The starting design is a 74-residue minibinder modelled against the antitoxin component of a bacterial toxin-antitoxin system.

Target: MTDEIECTLLGLALLMAQKVEFALYGIVAHISIKDKKFKNLTPETFLRGDLSNLKATLGQLKNYAGEKLLLSNNDLQDFVDKRNLIVHNYWRLTKANIKNGEELPDPEQFLRNFIDECQRWMNIFNGYVKMLMQRMENRTNEISFGEKERQEIEVYIDHVYKNMQNINVD

Starting design: MTKQEKKLIAFKKYKNSMYDFFYDDLSDEQKVEVLRKFKRQSKIINSGKLNRKVFSEFMKEVYSIIGDSVKKFL

A model of the two together, with the target as the first chain:
């Protein structure tokens, strides 16, 4: 992997991860409006960027959304772990060459897979939002779902369906 | 515990989550209809007849009802 390609993939990974995190924040702000656990996280404070009163970690937000939307907790945790690896440990795992240290064996494939995973999470979250809006589709003809939006809905439903079949209740 | 029993427990958690989230925003008639759809879906799961198409129809029906109550927050 060339340095130019690596920098490009790292840049894309960070931007896509921020996009996924922003979508997750927005969804949690919406669904937690009646839950005192995140009382300072409202759609209004989120849109203003008033982050001084927001103390929730990405892990706390993913746990909350995972339960409320029946998203895979394992898949969400894996996403969070990979994002943290990229942000905090990428150089150590790929460049430091520490004797007997942990290494990331295929950095290019890891970054490409993570970017694809980010797109899948965006499709899931967009699908959720589109399901909530589906009743408006037929009423004003101003909200018209094309093939992309219909596919996003199916991606969300697929995720929930598979997660429900595999959820560990022990 | 069987696969069907595990699915029913997971589905009950989802029902409770959805109900708690939208409870105050639904009319009494909407609450009854949403609970009826969840009850019907639970019977389908328990009988081993759940498939992707049946689940998709259920999700779209429930979210159509819930979507009316949520759009004031969007």
């Amino acid at each position: 992997m060339t340095d130019e390609i690596e920098c490009t993939l790292l840049g894309l990974a960070l931007l896509m991860a921020q996009k996924v995190e922003f979508a997750l924040y927005g969804i949690v702000a919406h669904i937690s409006i009646k839950d005192k656990k995140f009382k300072n996280l409202t759609p209004e404070t989120f849109l203003r960027g008033d982050l001084s009163n927001l103390k929730a970690t990405l892990g706390q937000l993913k746990n909350y959304a995972g339960e409320k939307l029946l998203l895979s907790n394992n898949d969400l945790q894996d996403f969070v772990d990979k994002r943290n690896l990229i942000v905090h440990n990428y150089w150590r795992l790929t460049k430091a060459n520490i004797k007997n240290g942990e290494e990331l064996p295929d950095p290019e494939q890891f970054l490409r897979n993570f970017i694809d995973e980010c797109q899948r999470w965006m499709n899931i979250f967009n699908g959720y939002v589109k399901m909530l809006m589906q009743r408006m589709e037929n009423r004003t003809n101003e909200i018209s779902f094309g093939e992309k939006e219909r596919q996003e809905i199916e991606v969300y439903i697929d995720h929930v369906y598979k997660n429900m079949q595999n959820i560990n209740v022990d | 515990m069987t696969k069907q029993e595990k699915k029913l427990i997971a589905f009950k958690k989802y029902k409770n989550s959805m109900y708690d989230f939208f409870y105050d925003d639904l009319s009494d008639e909407q609450k009854v209809e949403v609970l009826r759809k969840f009850k019907r879906q639970s019977k389908i799961i328990n009988s081993g007849k759940l498939n992707r198409k049946v689940f998709s129809e259920f999700m779209k029906e429930v979210y159509s009802i819930i979507g009316d109550s949520v759009k004031k927050f969007l």

The binder rests mainly on its first and third helices. The first runs from the target's V169 and M164 past K68 to K34, while the third lies against the target helices bearing Y128 to L132 and E154 to M164. All structures and effects described here are computed predictions of the interface, not measurements. Each mutant is compared with the parent, the best design up to that point.

What does S17->K/M18->Y do in the binder's first helix?

Result: The pair is predicted to be neutral. S17 hydrogen-bonds to the backbone of target E67 and touches K68, whereas lysine lies against E67 and L70, perhaps an even trade. Neither residue at position 18 makes a lasting contact. The parent stays.

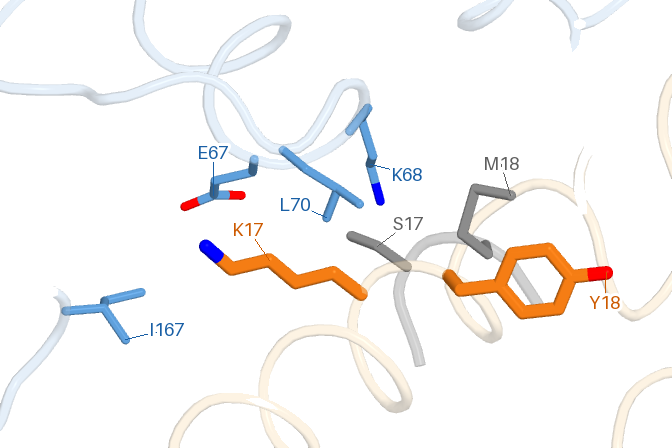
S17->K/M18->Y near target E67, K68 and L70, with old side chains gray, new ones orange and target residues blue. Only one of the repeated predictions is pictured each time, with dashes for its possible hydrogen bonds; the text follows the consensus of the predictions, so the two can differ.

How does L50->F fare in the loop before the third helix?

Result: The calculation has no preference. Phenylalanine keeps leucine's contact with target Y161 and also reaches M164, while binder K7 loses touch with target Q165. The ring fits but is not adopted.

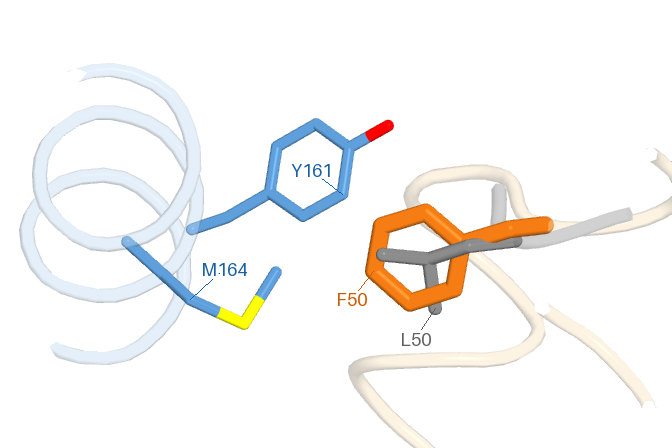
L50->F beside target Y161 and M164.

What follows from F21->S, late in the first helix?

Result: A large predicted loss, with no reliable placement of the binder. F21 rests on target I31, and a small, polar serine probably cannot replace that hydrophobic surface.

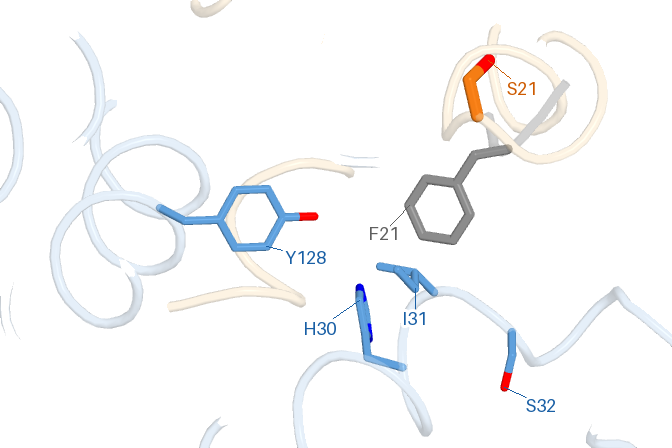
F21->S overlaid on the parent's pose, near target H30, I31 and S32.

What about F11->T/F55->Y, an edit in each contacting helix?

Result: This mutant underperforms badly in silico, and its docking is uncertain. F11 touches target M164, and F55 nestles among I157, V160, Y161 and M164. Threonine is a poorer helix former, and tyrosine brings a hydroxyl to a hydrophobic patch, so either could be responsible.

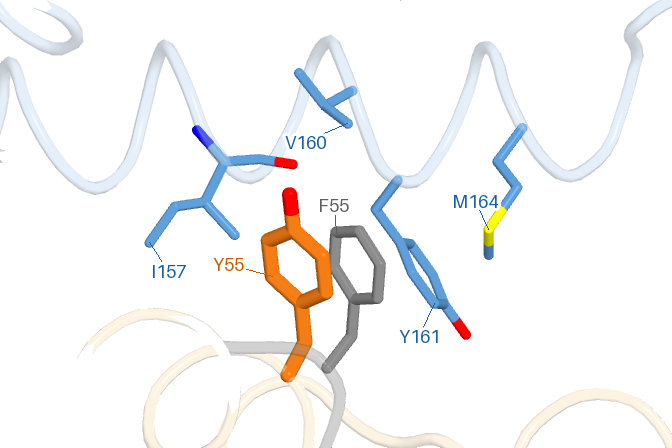
F55->Y overlaid on the parent's pose, among target I157, V160, Y161 and M164.

How does the third helix take Y63->F?

Result: The edit is predicted to be neutral and is left behind. The hydrogen bond to target Y156 goes, but the ring now packs against that residue as well as Y128, M131 and L132. The hydroxyl appears dispensable.

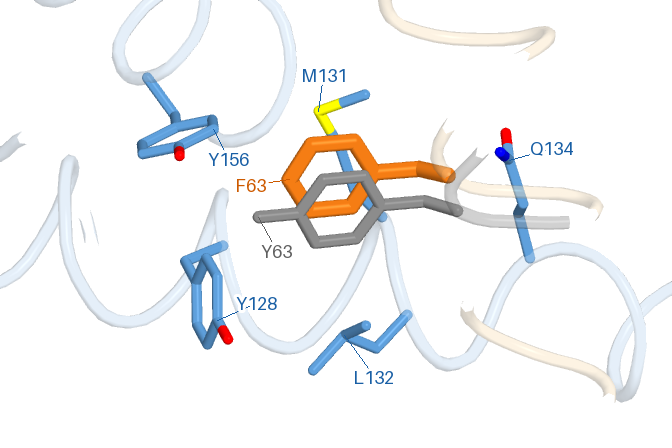
Y63->F among target Y128, M131, L132 and Y156.

And D68->S, further along that helix?

Result: No appreciable change is computed, so the parent stands. Aspartate and serine both only graze target R135, suggesting that the charge contributes little in this design.

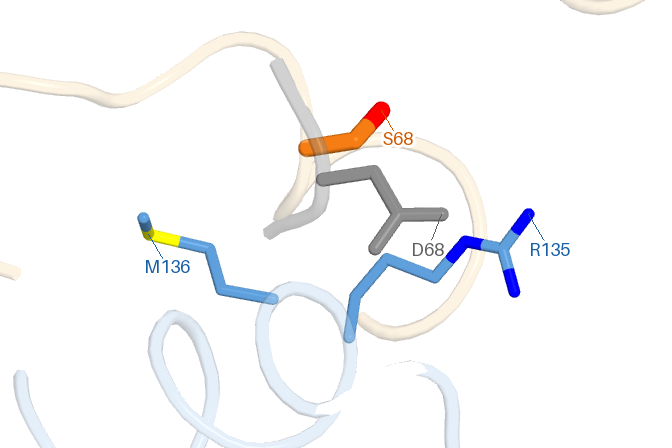
D68->S near target R135 and M136.

What happens with F11->L in the first helix?

Result: The mutant outperforms the parent in silico and replaces it. Leucine gives up phenylalanine's steady contact with target M164, but binder Y14 now packs against M164 and hydrogen-bonds to its backbone and to N163. The smaller side chain may let this neighbor settle closer.

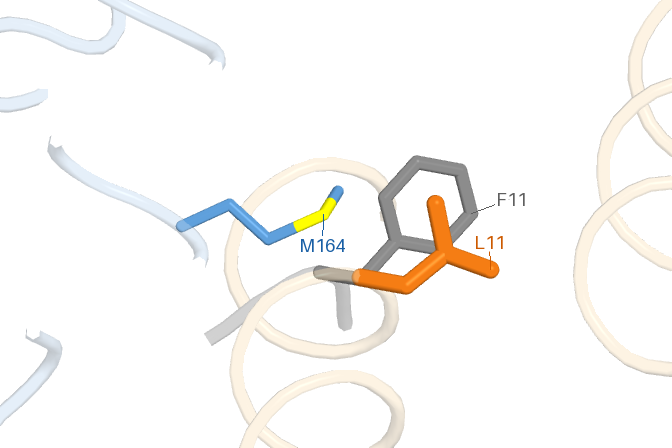
F11->L beside target M164.

With L11 in place, how does K6->I/F55->V do?

Result: It is strongly disfavored by the calculation, which finds no convincing pose. K6 only brushes target M164 and I167, while F55 covers the patch from I157 to M164. Valine probably leaves that patch underfilled, though the edits are not tested separately.

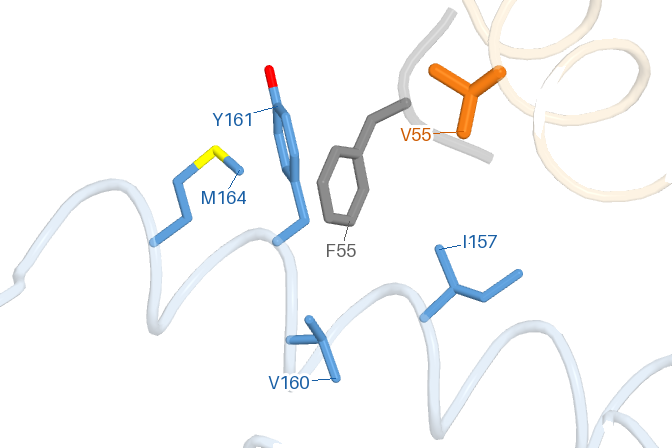
F55->V overlaid on the parent's pose, among target I157, V160, Y161 and M164.

What is the effect of R52->F, early in the third helix?

Result: The edit is predicted to be highly deleterious, leaving the binder's position unresolved. R52 forms salt bridges with target E154 and D158, hydrogen-bonds to the E154 backbone and lies against I157 and Y161. Phenylalanine offers packing but cannot pair with the acids, which likely explains the loss.

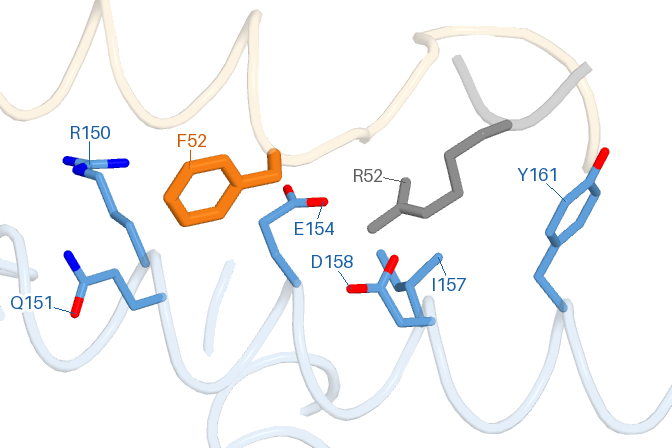
R52->F overlaid on the parent's pose, near target E154, I157, D158 and Y161.

Where does I9->T leave the first helix?

Result: The mutant comes out level with the parent and is not kept. Threonine, branched like isoleucine, still touches target V169. A hydrogen bond appears between binder S64 and target R135, without evident benefit.

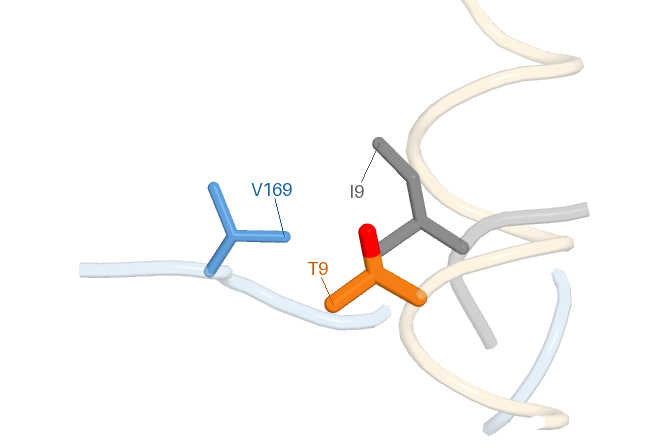
I9->T beside target V169.

Back in the loop, what does L50->V do?

Result: It brings a predicted loss. Valine no longer holds against target Y161, and binder Y14 loses its hydrogen bond to target N163, despite new contacts from binder R52 and S64. Since leucine and phenylalanine both serve, reach seems to matter here.

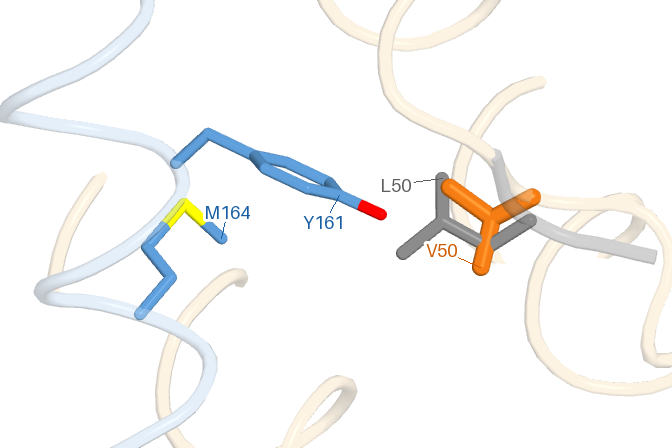
L50->V near target Y161 and M164.

How does L11->R compare with the parent?

Result: It underperforms by a wide margin in silico and yields no trustworthy pose. L11 has no steady target contact to lose, but arginine may place a charge awkwardly near target M164 or disturb the binder's own packing.

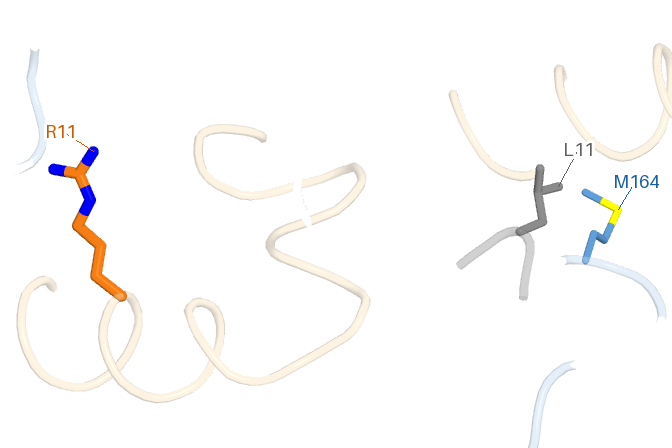
L11->R overlaid on the parent's pose, near target M164.

What comes of combining I9->A/Y63->K?

Result: The predicted loss is large, and the complex cannot be modelled with confidence. Alanine shortens the side chain facing target V169, and lysine puts a charge where a ring met Y128, M131 and L132. The latter looks more disruptive, but the pairing leaves that open.

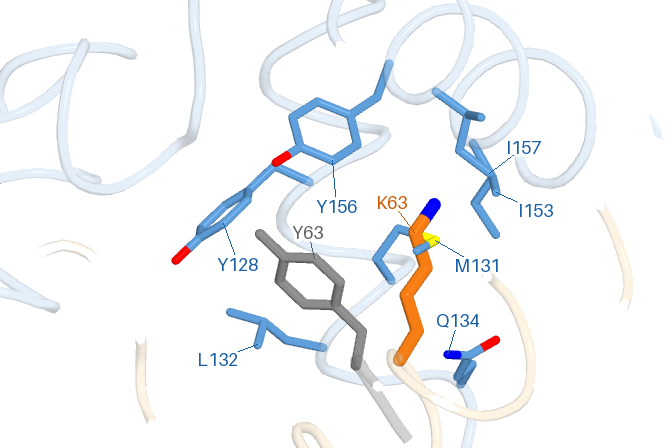
Y63->K overlaid on the parent's pose, near target Y128, M131, L132 and Y156.

What about M1->Y, at the binder's N-terminus?

Result: The calculation strongly disfavors it and settles on no dependable pose. M1 touches only target V169, and this contact does not explain so large an effect.

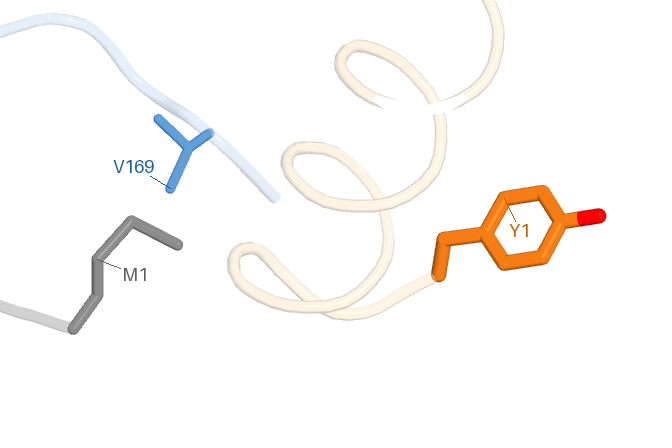
M1->Y overlaid on the parent's pose, beside target V169.

How does the first helix respond to K13->R/D20->W?

Result: The pair is predicted to be beneficial and is carried forward. K13 only skims target I167 and N168, whereas arginine packs against I167. D20 grazes target K68, and tryptophan finds no lasting partner. Binder L11 now reaches target M164, while Y14 loses its bond to N163. Arginine's contact may help, but neither edit can be credited alone.

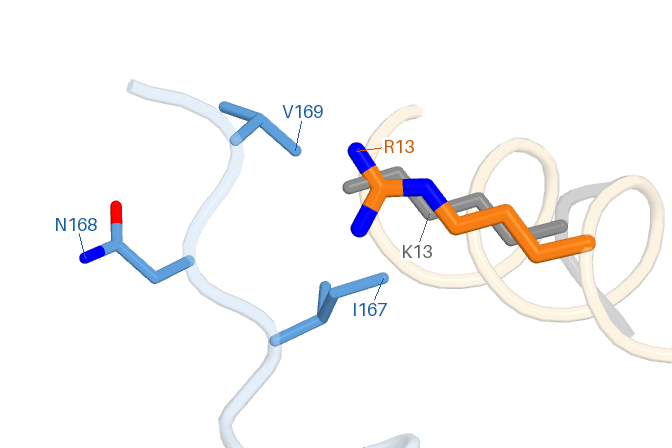
K13->R near target I167, N168 and V169.

The best design overall carries F11->L/K13->R/D20->W. It shows a large predicted gain over the start, and its interface is modelled with confidence.

Final design: MTKQEKKLIALKRYKNSMYWFFYDDLSDEQKVEVLRKFKRQSKIINSGKLNRKVFSEFMKEVYSIIGDSVKKFL

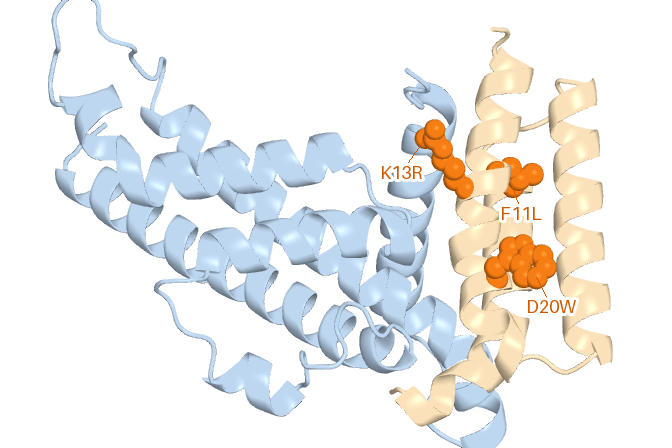
The final complex, with the target pale blue, the binder pale orange and side chains that differ from the start as orange spheres.

For this target, the predictions favor hydrophobic packing alongside well-placed charge. On the binder's third helix, they favor arginine at 52 against target E154 and D158, and tyrosine or phenylalanine at 63 against Y128, M131 and L132. Phenylalanine at 55, covering target I157, V160, Y161 and M164, looks worth keeping, though it is only ever replaced in paired edits. Loop position 50 suits leucine or phenylalanine, long enough to reach target Y161.

On the first helix, they favor leucine at 11 with Y14 against target M164, phenylalanine at 21, and R13 together with W20. Serine at 21, arginine at 11, phenylalanine at 52, valine at 50 and tyrosine at 1 are each disfavored, while tyrosine or valine at 55 and lysine at 63 are suspect from paired edits.